Scientist: The target is the tRNA-specific adenosine deaminase of Streptococcus pyogenes serotype M6, and the site is a largely helical surface with neighbouring loops.

The target sequence is: MPYSLEEQTYFMQEALKEAEKSLQKAEIPIGCVIVKDGEIIGRGHNAREESNQAIMHAEMMAINEANAHEGNWRLLDTTLFVTIEPCVMCSGAIGLARIPHVIYGASNQKFGGADSLYQILTDERLNHRVQVERGLLAADCANIMQTFFRQGRERKKIAKHLIKEQSDPFD

The starting minibinder, 79 residues long, is: QYFDEDREAYYNMGLYYADEVRRLIAANGDPAAAEDEFDEALDAFLDYSDRVQQSGSEADQDGFYAATMYLADLYMEYQ

Computed backbone of the complex, before any changes:
């Protein structure tokens, strides 16, 4: 691992800032950054609804940006920080991009491709293996998800109240 | 004791309505068929989360993460 815990924390906080972009757009707040030589070379946030693309996950956006930054499909000597465990698709993409290190926050029990459903990143049958670390700022990563759901619930409560007042013919 | 029983009931209610959401989407092929059930699951899991967040215990922290990820999984299926 090329980064200290303090540096890792900083980069996961930067991934949380990316997640906030999804939160502001009413999408599930997942964020990702890719780091090379202490610099962030790719950033991504969940944009599935905004883009109408099923594959527009935070990791995919960050990988695409990092590839463009490097002028290379290979992302050697990089570390990917993501707030939620990568799904099956993104775990495969990380391997294809030759990313050697992944750090994620909270686990994704239903779709997680790194540890929960599959161990795609560490499977010895594949031609690239990834060093995986987990749990970094997991509480903060889960808290931003809770914020998204609480905001959605509050908006529904307000909307239902306003519709009741407009729809009541006797008031 | 009352607090513990109350919050576990919300978690179980969340699980029940999450199962109903999945069943209704499978039966109808349309997420709109499960809107009320999704709202009930959302309310139940968030009510559970509020209660466990107030306790501060480590075991309740695990429950908070579990409820969060159930909501995320359910939201993805409801979409």
């Amino acid at each position: 691992m090329p980064y200290s815990l303090e540096e890792q924390t900083y980069f996961m906080q930067e991934a949380l800032k990316e997640a906030e972009k999804s939160l502001q757009k009413a999408e599930i707040p997942i964020g990702c950054v890719i780091v090379k030589d202490g610099e962030i070379i790719g950033r991504g946030h969940n944009a599935r609804e905004e883009s109408n693309q099923a594959i527009m996950h935070a990791e995919m956006m960050a990988i695409n940006e990092a590839n463009a930054h490097e002028g290379n499909w290979r992302l050697l000597d990089t570390t990917l920080f993501v707030t939620i465990e990568p799904c099956v698709m993104c775990s495969g993409a990380i391997g294809l991009a030759r990313i050697p290190h992944v750090i994620y926050g909270a686990s994704n029990q239903k779709f997680g491709g790194a540890d929960s459903l599959y161990q795609i990143l560490t499977d010895e049958r594949l031609n690239h293996r990834v060093q995986v670390e987990r749990g970094l700022l997991a509480a903060d990563c889960a808290n931003i998800m809770q914020t998204f759901f609480r905001q959605g619930r509050e908006r529904k409560k307000i909307a239902k109240h306003l519709i009741k007042e407009q729809s009541d013919p006797f008031d | 004791q009352y607090f513990d029983e109350d919050r576990e009931a919300y978690y179980n209610m969340g699980l029940y309505y999450a199962d109903e959401v999945r069943r209704l989407i499978a039966a109808n092929g349309d997420p709109a068929a499960a809107e009320d059930e999704f709202d009930e699951a959302l309310d139940a899991f968030l009510d559970y989360s509020d209660r466990v967040q107030q306790s501060g215990s480590e075991a309740d922290q695990d429950g908070f993460y579990a409820a969060t990820m159930y909501l995320a999984d359910l939201y993805m299926e409801y979409q």

How do they meet?

Colleague: Every structure and outcome here comes from computation, not from measurement. The binder's second helix lies against target Phe149 and the basic Arg150, Arg153, Lys156 and Lys160. Its third helix covers target Ala142, Gln146 and Phe149 and reaches the loop carrying Lys110. Each round's swaps are made in the binder and compared with the working design, the best so far.

Scientist: The first round is F64N+T68W, in the third helix. What happens?

Colleague: Phe64 rests on target Gln146, while Thr68 hydrogen-bonds to that glutamine and touches Ala142 and Met145. The pair is predicted to destabilize the complex greatly, leaving no reliable binding arrangement. Losing an aromatic ring or crowding the threonine's space could each be responsible.

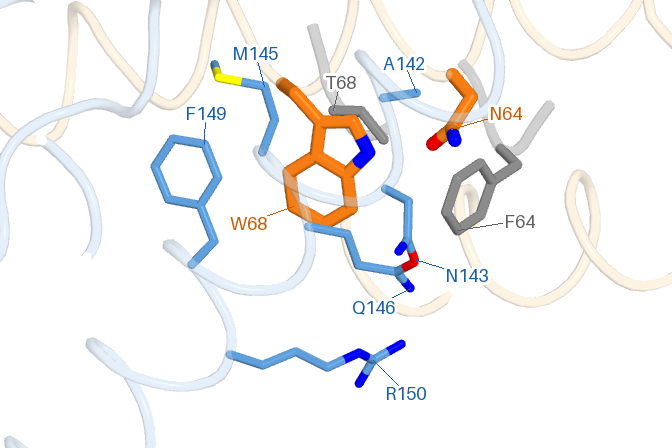
T68W and F64N near target Ala142, Met145 and Gln146, with old side chains gray, new ones orange and target residues blue. Here and below, any dashes link polar atoms that lie close in one sampled model; only those that persist from model to model count as bonds in the text.

Scientist: What about F38Y+L46W, in the second helix?

Colleague: Phe38 grazes target Lys156, and Leu46 nestles against target Phe149, Arg150 and Arg153. A large destabilization is predicted, and the binder cannot be placed with confidence. Tryptophan may be too bulky there, though the two swaps aren't separated.

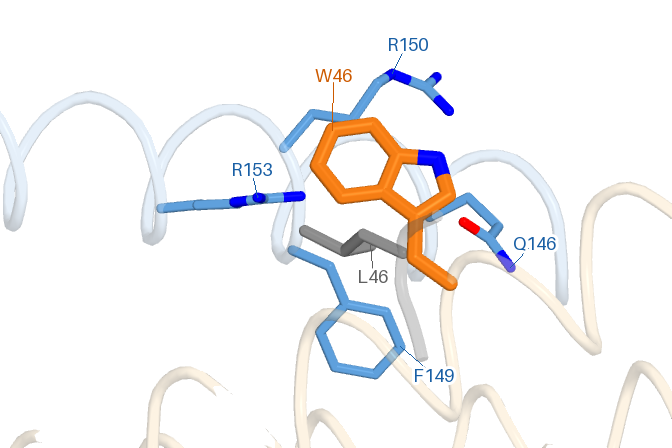
L46W beside target Phe149, Arg150 and Arg153.

Scientist: And L42W+L46M+L71R?

Colleague: All three leucines touch target Phe149, with Leu42 and Leu46 also reaching target Arg153. These swaps are predicted to destabilize the complex severely, with no dependable arrangement to inspect. Added bulk and charge plausibly disrupt the hydrophobic cover that the second and third helices give that phenylalanine.

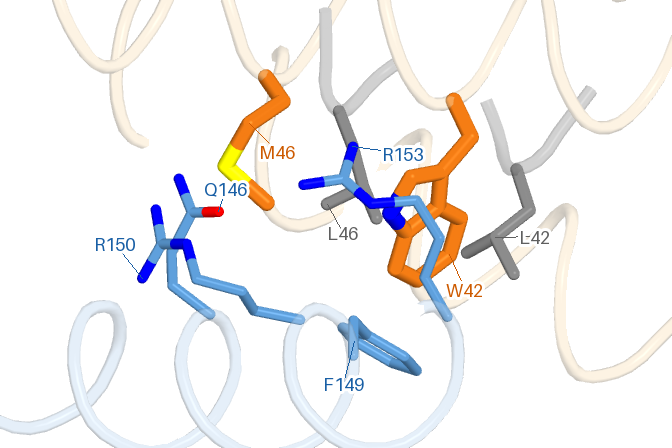
L46M and L42W near target Phe149, Arg150 and Arg153.

Scientist: What does F3W do?

Colleague: Phe3, in the binder's opening loop, has no lasting target contact. Predicted stability is about the same, and tryptophan finds no partner either. The starting sequence remains the working design.

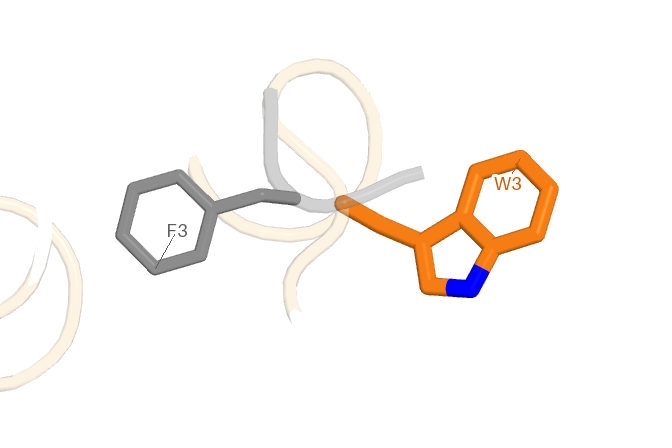
F3W, with no target residue close enough to draw.

Scientist: How does R22E+A67H+L71V fare?

Colleague: Arg22, in the first helix, sits near the like-charged target Lys110. In the third, Ala67 has no regular partner and Leu71 meets target Phe149. The combination is predicted to destabilize the complex. Glu22 forms a salt bridge with the lysine, His67 brushes target Gln146, and Val71 still reaches the phenylalanine. Perhaps shorter valine or larger histidine fits less well; the new salt bridge doesn't rescue the set.

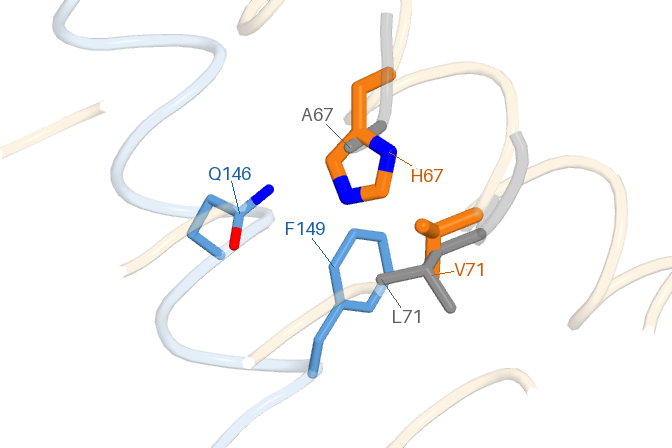
L71V and A67H beside target Gln146 and Phe149.

Scientist: What about L46V alone?

Colleague: Leu46 spans target Phe149, Arg150 and Arg153. This swap probably destabilizes the modelled complex, so it is left behind. Of those partners, valine keeps only Arg153, suggesting that leucine's extra length matters for reaching across the patch.

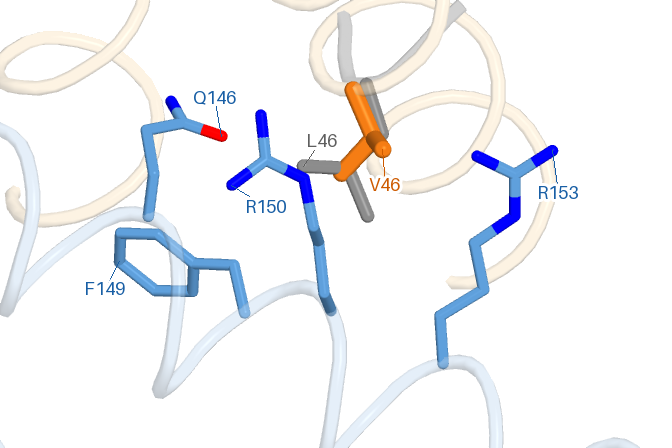
L46V with target Phe149, Arg150 and Arg153.

Scientist: What does F64W do?

Colleague: Phe64, in the third helix, leans on target Gln146. The swap is predicted to stabilize the complex and enters the working design. Tryptophan keeps that contact and adds target Ala142 and Asn143, while binder Ala72 settles against target Phe149. The broader ring likely covers more of the target helix.

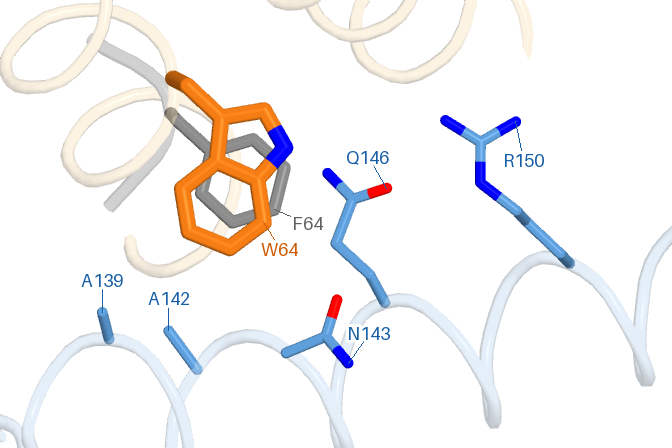
F64W beside target Ala142, Asn143 and Gln146.

Scientist: And R22W?

Colleague: Arg22 still holds its positive charge near target Lys110. The prediction is essentially unchanged, so arginine stays. Tryptophan lies against the lysine, but trading the repulsion for this contact apparently brings little.

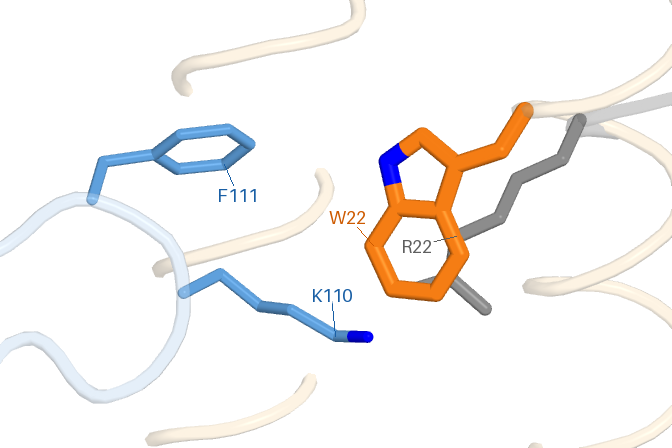
R22W near target Lys110 and Phe111.

Scientist: What comes of R7P+D73S+E77A?

Colleague: Arg7, in the first helix, makes no steady contact. In the third, Asp73 touches target Gln109 and Lys110 and hydrogen-bonds to the glutamine's backbone, while Glu77 touches target Lys110 and Phe111. Together the swaps are predicted to stabilize the complex slightly, and all are kept. Ser73 hydrogen-bonds to target Asn108 and still meets the lysine, Ala77 retains the phenylalanine, and Pro7 stays unengaged. Smaller, neutral side chains may suit this loop, though no single swap can take the credit.

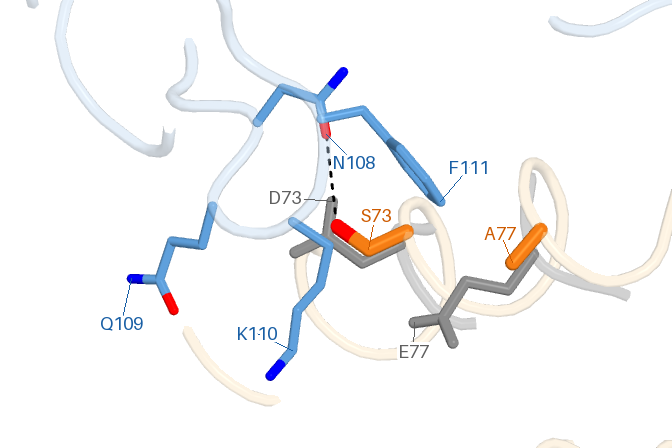
D73S and E77A along target Asn108, Gln109, Lys110 and Phe111.

Scientist: How about R22Y+F45Y?

Colleague: Arg22 now touches target Lys110, while Phe45, in the second helix, has no consistent target contact. A slight stabilization is predicted, and both swaps carry forward. Tyr22 rests on the lysine, and Tyr45 remains without a partner. Elsewhere, binder Glu35 meets target Lys156, while binder Leu42 loses target Phe149. Relief of charge repulsion might contribute, but tryptophan removed that charge with no gain, so the cause is unsettled.

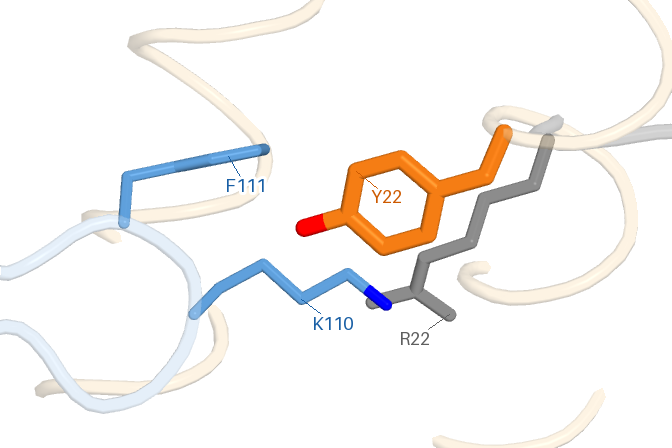
R22Y near target Lys110 and Phe111.

Scientist: What happens in the round with Y70R+S73D+Y78M?

Colleague: All lie in the third helix. Tyr70 hydrogen-bonds to target Gln109, Ser73 to target Asn108, and Tyr78 skims target Lys156. The modelled complex is about as stable as before, so none is kept. Arg70 and Met78 make no lasting contacts, while Asp73 hydrogen-bonds to the backbone of target Lys110. Salt bridges also shift along the second helix, and gains and losses may cancel.

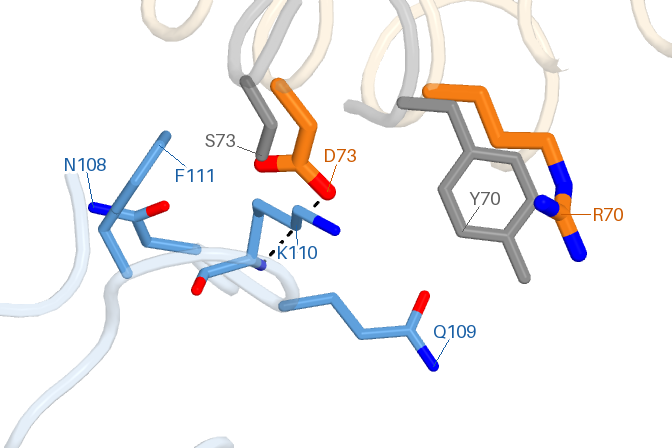
S73D and Y70R beside target Asn108, Gln109 and Lys110.

Scientist: And D62R?

Colleague: Asp62, in the third helix, has no regular target partner. Reversing its charge leaves predicted stability much the same, presumably because arginine doesn't engage the target either. The working design keeps aspartate.

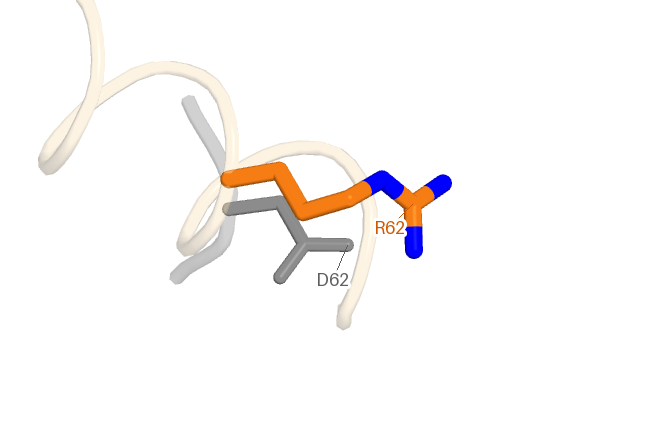
D62R, with no target residue near enough to show.

Scientist: What about Y22D+L71W?

Colleague: Tyr22 rests on target Lys110, and Leu71 on target Phe149. This pair is predicted to destabilize the complex and is dropped. Asp22 makes a salt bridge with the lysine, but Trp71 hardly reaches the phenylalanine. Binder Leu46 loses that ring too, and binder Thr68 loses its hydrogen bond to target Gln146. Tryptophan's bulk may disturb the central packing, although its effect isn't isolated.

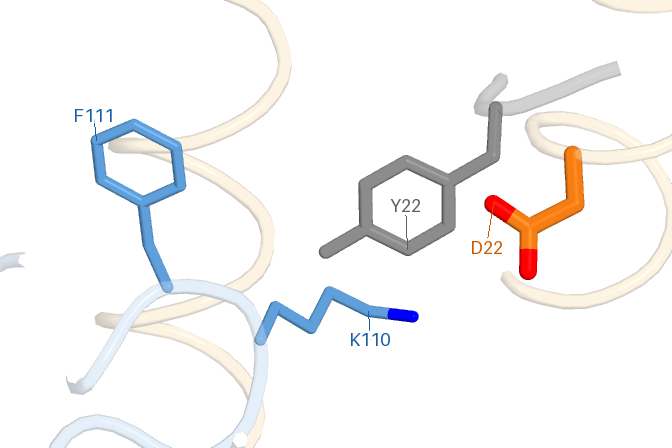
Y22D near target Lys110 and Phe111.

Scientist: How does L46D+W64I+Y65N fare?

Colleague: Leu46 touches target Phe149, Arg150 and Arg153, and Trp64 covers target Ala142, Asn143 and Gln146. Tyr65 lies over target Ala106, Ala138 and Ala142 and hydrogen-bonds to Ser107. The swaps are predicted to destabilize the complex greatly, and none is kept. Asp46 forms salt bridges with both arginines but loses the phenylalanine, while Ile64 and Asn65 make only glancing contacts. Charge pairing apparently cannot replace so much lost packing.

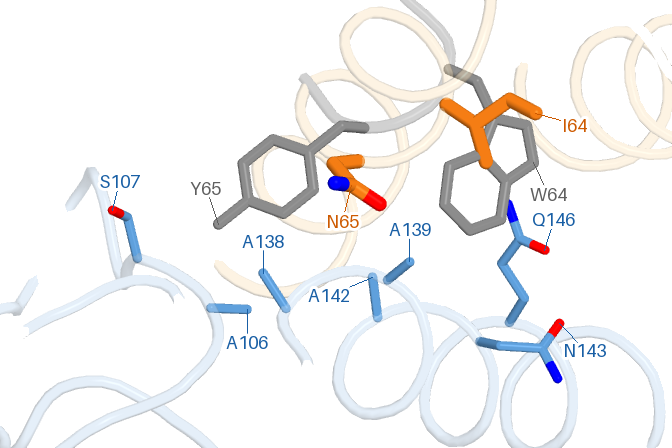
Y65N and W64I near target Ala106, Ser107, Ala138, Ala142 and Gln146.

Scientist: What does Y75I do?

Colleague: Tyr75, in the third helix, sits against target Phe148 and Phe149. Destabilization is predicted, so tyrosine stays. Isoleucine touches both rings and adds target Ile28, so the local contacts don't explain the result. A flat aromatic ring may fit better, or the loss of binder Glu35's salt bridge to target Lys156 may matter.

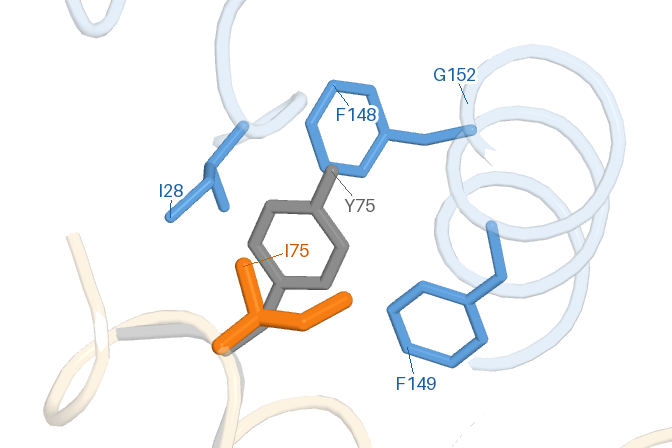
Y75I with target Ile28, Phe148 and Phe149.

Scientist: And Y2P+F3P+Y70R?

Colleague: Tyr2 and Phe3, in the opening loop, have no steady target contacts, while Tyr70 touches and hydrogen-bonds to target Gln109. The set is predicted to stabilize the complex slightly and joins the working design. The prolines stay unengaged and Arg70 only grazes the glutamine, so contacts offer no explanation. The prolines might stiffen the binder's end, but that is conjecture.

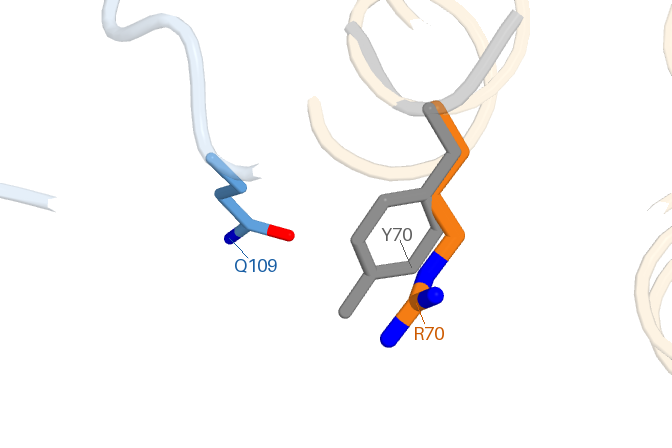
Y70R beside target Gln109.

Scientist: Which design comes out best overall?

Colleague: The one carrying Y2P+F3P+R7P+R22Y+F45Y+F64W+Y70R+D73S+E77A. These swaps are predicted to stabilize the complex greatly relative to the start, and the interface is modelled with confidence.

Its sequence is: QPPDEDPEAYYNMGLYYADEVYRLIAANGDPAAAEDEFDEALDAYLDYSDRVQQSGSEADQDGWYAATMRLASLYMAYQ

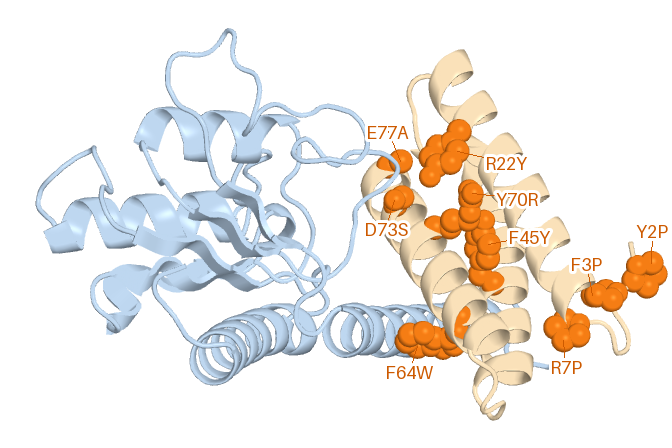
The whole final complex, with the target pale blue, the binder pale orange and side chains that differ from the start as orange spheres.

Scientist: So what does this target want from a binder?

Colleague: The predictions favor a hydrophobic centre around target Phe149, with binder leucines at 46 and 71, alanine at 72 and tyrosine at 75, and Leu42 alongside on target Arg153. They also favor tryptophan at 64, over target Ala142, Asn143 and Gln146, the only gain traced to a single swap. Binder Tyr65 and Thr68 extend that patch and supply hydrogen bonds, though neither is changed alone.

At one edge, binder Glu35, Asp39, Asp43 and Asp50 pair with the target's arginines and lysines. At the other, near target Lys110 and Phe111, the predictions lean slightly toward combinations with neutral residues: tyrosine at binder position 22 and small side chains at 73 and 77.

They disfavor isoleucine at 75, probably valine at 46, and combinations that put bulk or charge into the central leucines, crowd position 68 or strip the rings from 64 and 65. Above all, they favor preserving that packing over trading it for new salt bridges.